# Tuning a minibinder against 1,4-dihydroxy-2-naphthoyl-CoA hydrolase

The target is 1,4-dihydroxy-2-naphthoyl-CoA hydrolase from Pirellulaceae.

Target sequence: MTNSSFPIVSDGSDEPSEPSFVTKRRVEFRDTDAAGIVHFSAFFPMMESAEHAFLRASGLSVMQEQESGGSLTWPRVAASCDYLSAARFEDVLQIALFVDHLGTKSVRYRFEFSRDGQPIAVGKLTAVCCHFLAGKLTSVVIPDSVREAISTPVRDS

Starting binder: GDDPIMILYLANEDEDDIEVVYFLYVDDETGDIVVKNENGEVVATASSDAKSLRVYIEDGEAYFYFIYDDYEEVVIVDDDDQ

Predicted complex (target, then binder):
């Protein structure tokens, strides 16, 4: 079962070695169990926050109104996370975001979490560019300006 | 909590429509990950002890892989069961 089909993503041999975006997040008490150790589940909201911060830094929004009506949005169709080493309350995690693949309608993000250079977790998300109108989501080709923005590394401010 | 930590959809580059939605929650008492379908029914759970998770939807089926130190669990949910 472990060799089953992940969504189509690079196997790591084509993955960029430099991040497109880096941000930091302090581990808060709400992220931890009673012993102060980060819950595995806490990484998913952290990935979402990092994705949103990357988009904002790139001049985009995760839900972007269109002049023609409706909004462009990024439903997730695949996710993964591997928890490699414990993180604790008050740790400051560095979250490095990589754009591993930029397809015609989709993007695959990789999130590397670290503390002082030590690996903590690796997460991945696949999102599809969709038009949301009248309660309906329809996949669309990534607009050229959006593709260019996502392809350009940017600094957290 | 009351808010999902992740929402997953059935969508790919070749499809015009989004059909299947799953919501991942955390049980506040146990820390477990709880997966619900659109109708609020629990279709999969993972212990808070999980070390790895992989989730995707293929051919109308949702695959939830939960990996622990010494075993793994795969839950396959058919969208026809919704």
């Amino acid at each position: 079962m472990t060799n089953s089909s992940f969504p189509i993503v690079s196997d790591g041999s084509d993955e960029p070695s430099e991040p497109s975006f880096v941000t930091k997040r302090r581990v808060e008490f709400r992220d931890t169990d009673a012993a102060g150790i980060v819950h595995f589940s806490a990484f998913f909201p952290m990935m979402e926050s990092a994705e949103h911060a990357f988009l904002r830094a790139s001049g985009l929004s995760v839900m972007q109104e269109q002049e023609s009506g409706g909004s462009l949005t990024w439903p997730r169709v695949a996710a993964s996370c591997d928890y490699l080493s414990a993180a604790r309350f008050e740790d400051v995690l560095q979250i490095a975001l990589f754009v591993d693949h930029l397809g015609t309608k989709s993007v695959r993000y990789r999130f590397e979490f670290s503390r002082d250079g030590q690996p903590i977790a690796v997460g991945k998300l696949t999102a599809v560019c969709c038009h949301f109108l009248a309660g309906k989501l329809t996949s669309v080709v990534i607009p050229d300006s959006v593709r260019e923005a996502i392809s350009t590394p940017v600094r957290d401010s | 909590g009351d808010d999902p930590i992740m929402i997953l959809y059935l969508a790919n580059e070749d499809e015009d429509d989004i059909e299947v939605v799953y919501f991942l929650y955390v049980d506040d008492e146990t820390g477990d990950i709880v997966v619900k379908n659109e109708n609020g029914e629990v279709v999969a759970t993972a212990s808070s002890d999980a070390k790895s998770l992989r989730v995707y939807i293929e051919d109308g089926e949702a695959y939830f892989y939960f990996i622990y130190d010494d075993y793994e669990e795969v839950v396959i949910v058919d969208d026809d069961d919704q």

All structures here are predicted, and each verdict on binding comes from scoring their interfaces, not from measurement.

## 1. Y9M/S52I

Y9M/S52I is predicted to impair binding severely. Methionine keeps the tyrosine's contacts with target P75 and L137 and its backbone hydrogen bond to R76, though without a flat ring. Isoleucine still lies against target D82, but the serine's hydrogen bonds to D82 and the C81 backbone are gone. The salt bridge from binder D17 to target K136 also disappears. Either mutation could be responsible, and the starting design remains the parent.

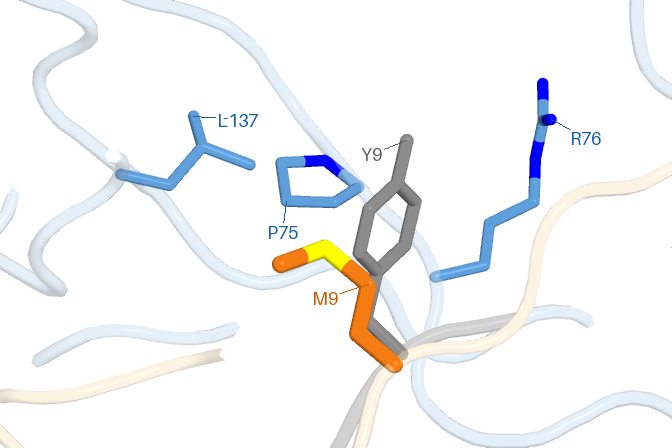
Y9M beside target P75, R76 and L137, with the old side chain in gray, the new one in orange and target residues in blue. These views use one predicted model apiece and draw its polar contacts as dashes; a bond that most other predictions lack is treated as absent in the text.

## 2. D17T

D17T leaves predicted binding essentially unchanged and is not kept. Neutral threonine gives up the salt bridge to target K136 and only grazes K136 and L137. The ion pair may be worth little, or small gains elsewhere, binder L8 against target V77 and binder I18 against target P75, may offset it.

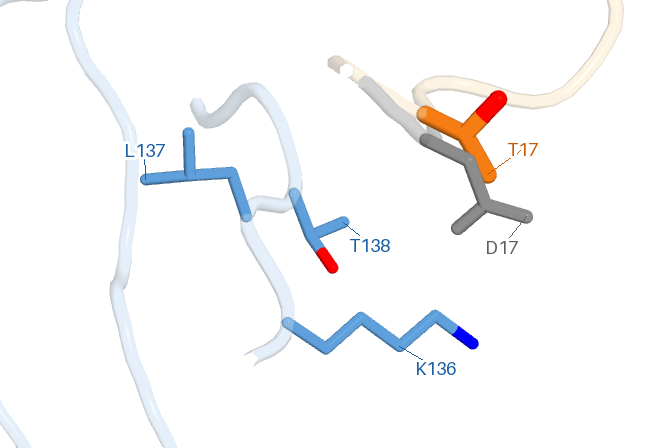
D17T with target K136, L137 and T138.

## 3. Y56R/E72Y

This mutant is inferior to the parent by the score and is dropped. Binder Y56 brushes target V77 and A78, whereas arginine finds no lasting partner. The new Y72 and binder I67 both reach target F6. The contacts do not explain the decline, but they show that a larger interface need not score better.

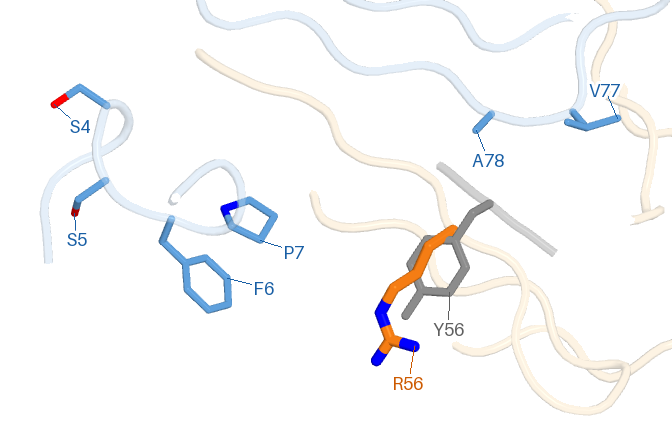
Y56R near target F6, P7, V77 and A78.

## 4. S48R

With S48R, the score stays about level, so the parent stands. This binder loop position trades a faint contact with target F40 for an equally faint one with H39. Arginine forms no salt bridge here, and its charge appears to go unused.

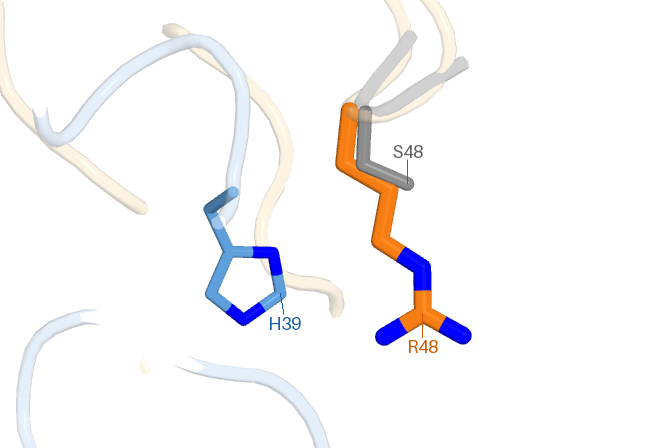
S48R near target H39.

## 5. L8I/N12Q/D16P/S52F

A large loss of binding is predicted for L8I/N12Q/D16P/S52F, which is discarded. The mutant cannot be placed reliably on the target, so only the parent's contacts offer clues. Binder D16 makes a backbone hydrogen bond with target S139, and proline has no amide hydrogen to donate. Phenylalanine removes the hydroxyl that binder S52 offers to target C81 and D82. Both are plausible causes, as is the altered shape of binder residue 8 against target R76 and A78.

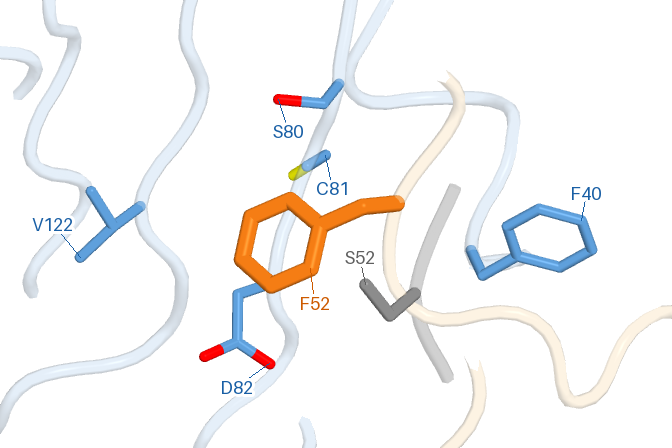
S52F with target F40, S80, C81 and D82.

## 6. I5A/M6V/I18D/K51N

I5A/M6V/I18D/K51N is far inferior by the score and is rejected. Its position on the target is also uncertain. In the parent, binder I5 and M6 cover target F44, while binder I18 rests against target C130 and L137. Shrinking the first pair and putting a charge at position 18 probably weakens both hydrophobic patches. A contribution from K51N, where the backbone pairs with target Y83, cannot be excluded.

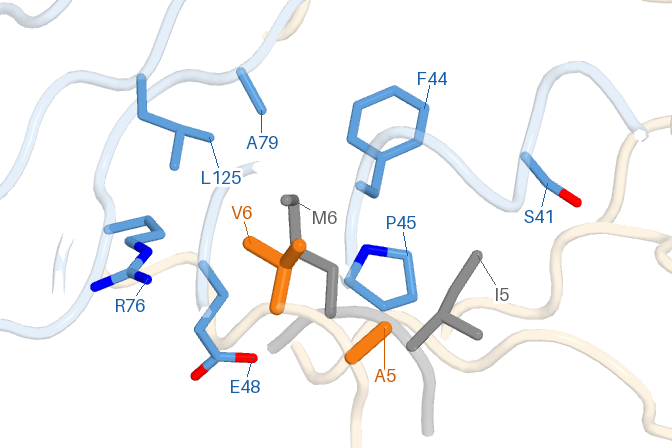
M6V and I5A near target F44, P45 and A79.

## 7. A50V

A50V is predicted to improve binding and becomes the parent. This binder loop residue touches target F40 before and after, and valine's extra methyl groups probably cover more of the aromatic ring. The gain comes even though binder R54 loses its salt bridge to target D82. As a lone mutation, A50V can take the credit.

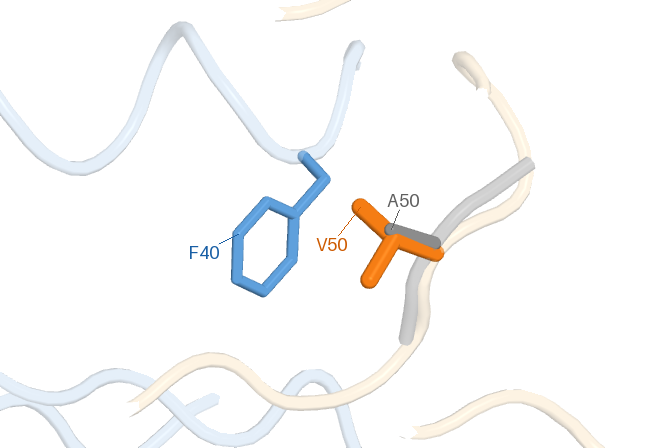
A50V against target F40.

## 8. I5L/M6L/A11W/Q82N

By the score, I5L/M6L/A11W/Q82N is superior to the A50V parent, and all four mutations are carried forward. The most visible change is at position 11, in the binder's first strand. Alanine touches only target F6, whereas tryptophan spreads across target K105, S106, V128 and S139 and hydrogen-bonds to S139. A broad ring with a polar NH suits such a mixed surface.

Binder L5 keeps target S41 and F44 but leaves P45, and binder L6 trades target F44 for R76 while keeping A79. Binder residue 82 stays off the interface. Tryptophan is an attractive explanation, but its effect is not isolated.

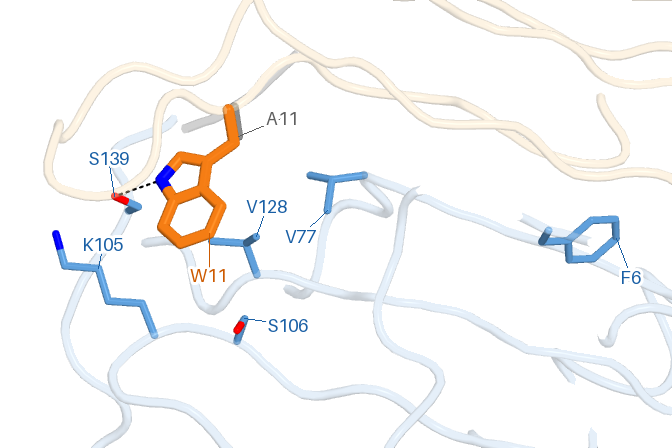
A11W among target K105, S106, V128 and S139.

## 9. E15Y

Predicted binding is impaired by E15Y, so the glutamate stays. It has no persistent partner on the target, while the tyrosine mutant gains a backbone hydrogen bond to target S139. However, binder W11 loses target K105, and contacts shift along the first strand, with binder L6 leaving target A79 and binder L8 leaving V77. A bulky residue in this loop may disturb how that strand sits.

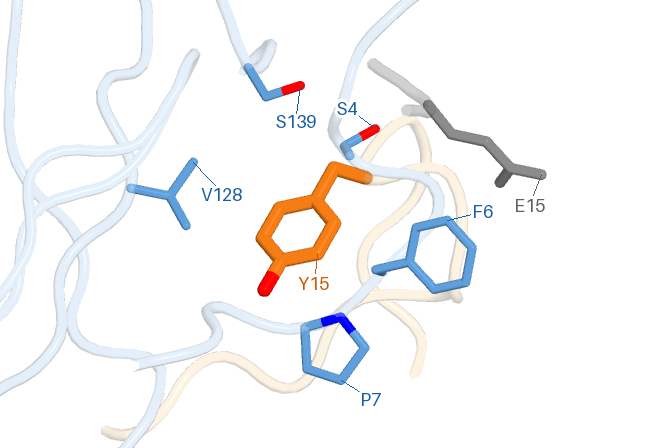
E15Y near target F6, P7, V128 and S139.

## 10. D16G/K51R

D16G/K51R is neither superior nor inferior by the score and is not adopted. Glycine loses the aspartate's salt bridge to target K105 but preserves backbone hydrogen bonding with S139. Arginine likewise maintains the backbone pairing with target Y83. These binder positions seem to work mainly through their main chains.

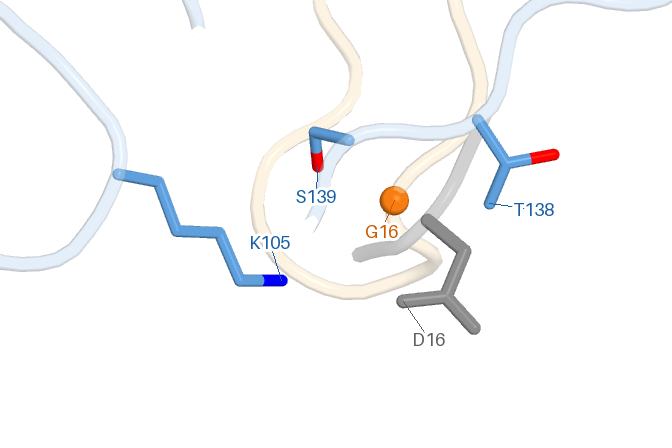
D16G with target K105, T138 and S139.

## 11. Y56F

Y56F has no clear effect on predicted binding, and the parent is retained. The tyrosine lies against target I8, while phenylalanine only skims target S5, V77 and A78. Neither the hydroxyl nor that particular contact appears essential.

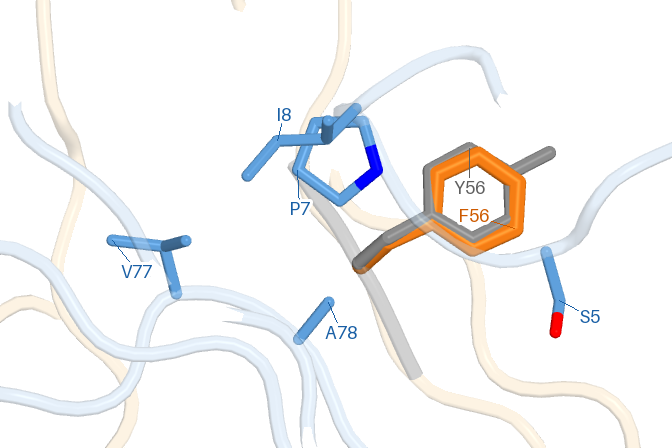
Y56F near target S5, P7, I8, V77 and A78.

## 12. I18V/G31L

Improved binding is predicted for I18V/G31L, which takes over as parent. In the binder's second strand, valine keeps target C130 and L137, exchanges V128 for P75, and shows a backbone hydrogen bond with L137. The shorter side chain may let the strands sit closer.

In the third strand, leucine reaches target D33 and H39, where glycine makes no stable contact. Binder L5 also regains target P45. The benefit could come from either mutation or both.

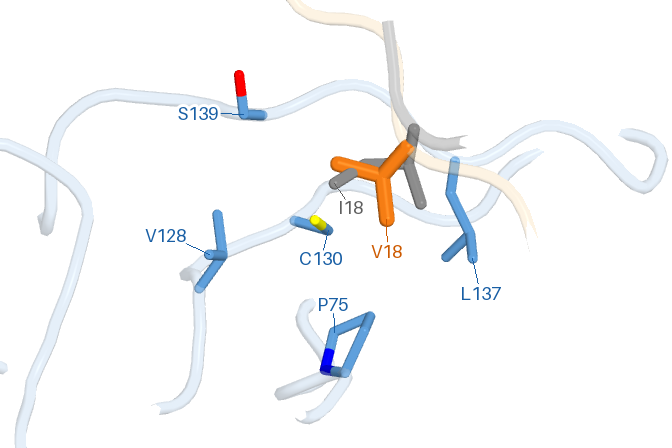
I18V with target P75, V128, C130 and L137.

## 13. L8F/V18G/I33F/V50I

L8F/V18G/I33F/V50I is predicted to impair binding greatly and is set aside. Glycine removes the side chain that meets target P75, C130 and L137, and the backbone hydrogen bond to L137 goes too. Binder F8 moves from target V77 to R76, A78 and A79, while binder L6 and Y9 lose their packing against R76, perhaps through crowding. Binder F33 and I50 keep their predecessors' partners around target F40. The emptied site at position 18 is a likely contributor, though unproven.

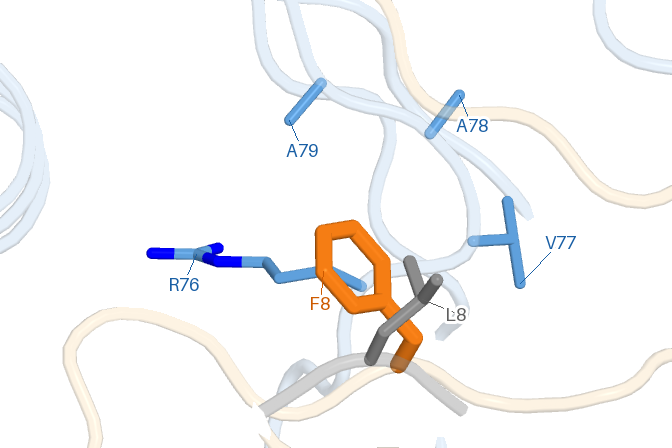
L8F with target R76, V77, A78 and A79.

## 14. L5V/L31A

The score rates L5V/L31A inferior, and both leucines stay. Valine keeps target P45 but no longer reaches S41, while alanine keeps target H39 but loses D33. Binder L6 also leaves target R76. Each mutation shortens a side chain, suggesting that reach matters at one or both positions.

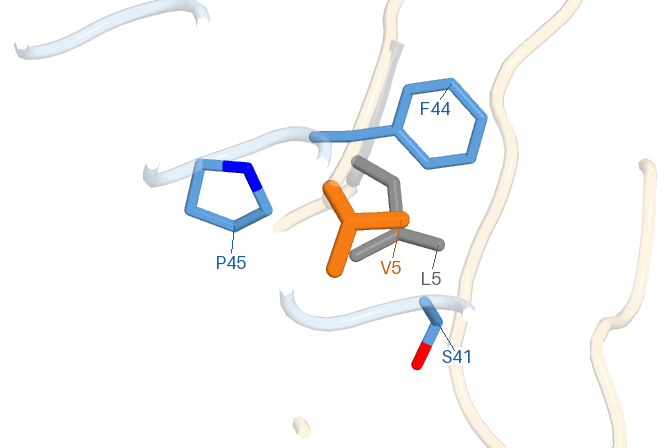
L5V near target S41, F44 and P45.

## 15. D17T

On the current parent, D17T again makes little difference to predicted binding and is not kept. Threonine gives up the salt bridge to target K136 and makes only a glancing contact with L137. Binder V18 also loses its backbone hydrogen bond to target L137. The same outcome in two backgrounds suggests that the salt bridge is dispensable.

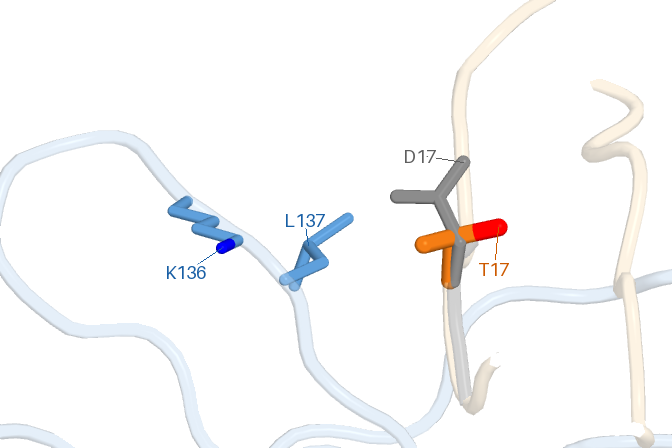
D17T beside target K136 and L137.

## 16. Y9Q/I57W

This mutant is much inferior by the score, leaving the parent in place. Glutamine retains target P75 and the backbone hydrogen bond to R76, but loses the ring's packing against R76 and L137. Nearby, binder W11 loses target K105, S106 and its hydrogen bond to S139. Binder W57 lacks even the isoleucine's light contact with target V77. As with Y9M, removing the ring accompanies a large decline, but a second mutation again clouds the cause.

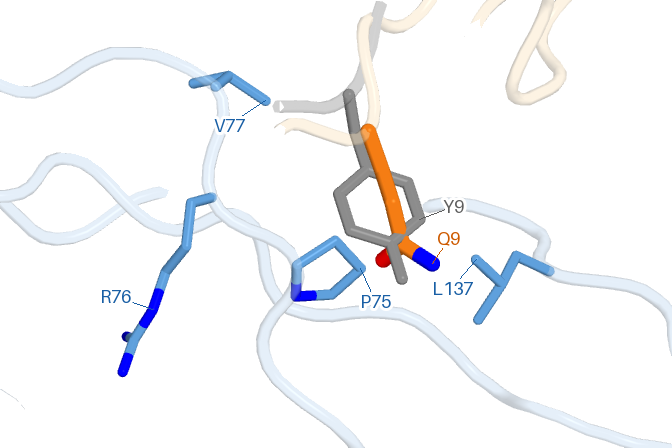
Y9Q with target P75, R76, V77 and L137.

## 17. L6F

For L6F, predicted binding is about the same, so leucine is retained. Phenylalanine preserves the contacts with target F44, R76 and A79 and adds L125. The site evidently has room for a larger hydrophobic side chain but offers no clear reward for it.

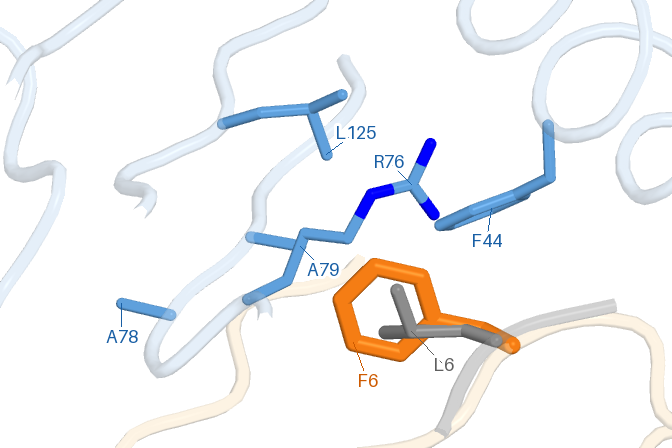
L6F among target F44, R76, A79 and L125.

## 18. L5M/Y9F

L5M/Y9F roughly ties with the parent by the score and is not adopted. Methionine keeps target S41 and swaps P45 for F44. Phenylalanine reproduces the tyrosine's contacts with target P75, R76 and L137, including the backbone hydrogen bond. Together with the mutants carrying Y9M and Y9Q, this suggests that the ring matters more than the hydroxyl.

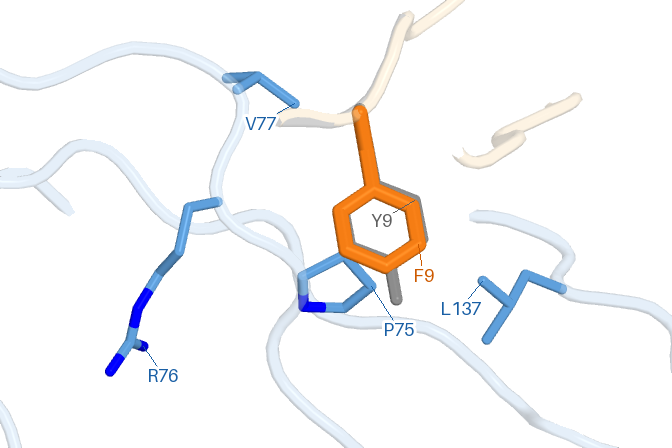
Y9F with target P75, R76, V77 and L137.

## The best design and what the target wants

The best design comes from mutant 12 and carries I5L/M6L/A11W/I18V/G31L/A50V/Q82N. It is far superior to the starting design by the score, and its interface is predicted with confidence.

Final binder: GDDPLLILYLWNEDEDDVEVVYFLYVDDETLDIVVKNENGEVVATASSDVKSLRVYIEDGEAYFYFIYDDYEEVVIVDDDDN

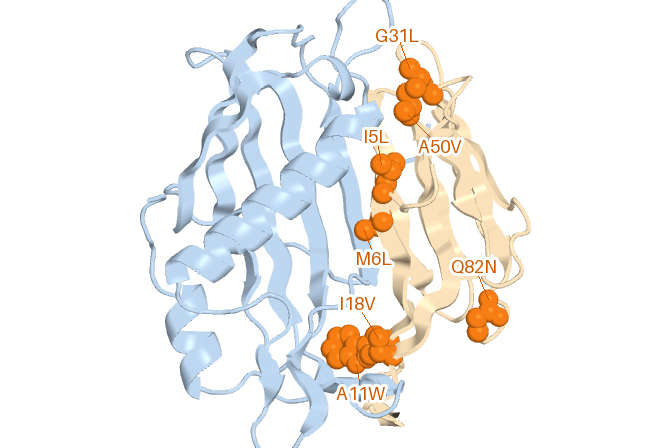
The final complex, with the target in pale blue, the binder in pale orange and side chains that differ from the start as orange spheres.

The predictions favor a binder that pairs its backbone with the target's strands. Binder residues 51, 53 and 55 bond to target Y83, C81 and A79, binder residue 9 to target R76, and binder residues 16 and 18 to target S139 and L137.

Around this framework, they favor well-fitted hydrophobic side chains. Target F40 is covered by binder I33, L53 and V50, with valine at 50 the only gain traced to a single mutation. Near target S41, F44 and P45, binder position 5 accepts leucine or methionine, and position 6 leucine or phenylalanine. Around target P75 and L137, the preference is for an aromatic ring at binder position 9 and a compact branched residue at 18. Binder W11 over target V128 and S139, and binder L31 beside target H39, belong to improved mutants, though neither is tested alone.

The salt bridges from binder D16 and D17 appear optional, whereas binder S52, hydrogen-bonded to target D82, seems worth keeping. The predictions argue against tyrosine at binder position 15. Less directly, since these mutations come in groups, they also disfavor proline at 16, glycine or aspartate at 18, a nonaromatic residue at 9, a bulky hydrophobic residue at 52, and shortened side chains at 5, 6 and 31.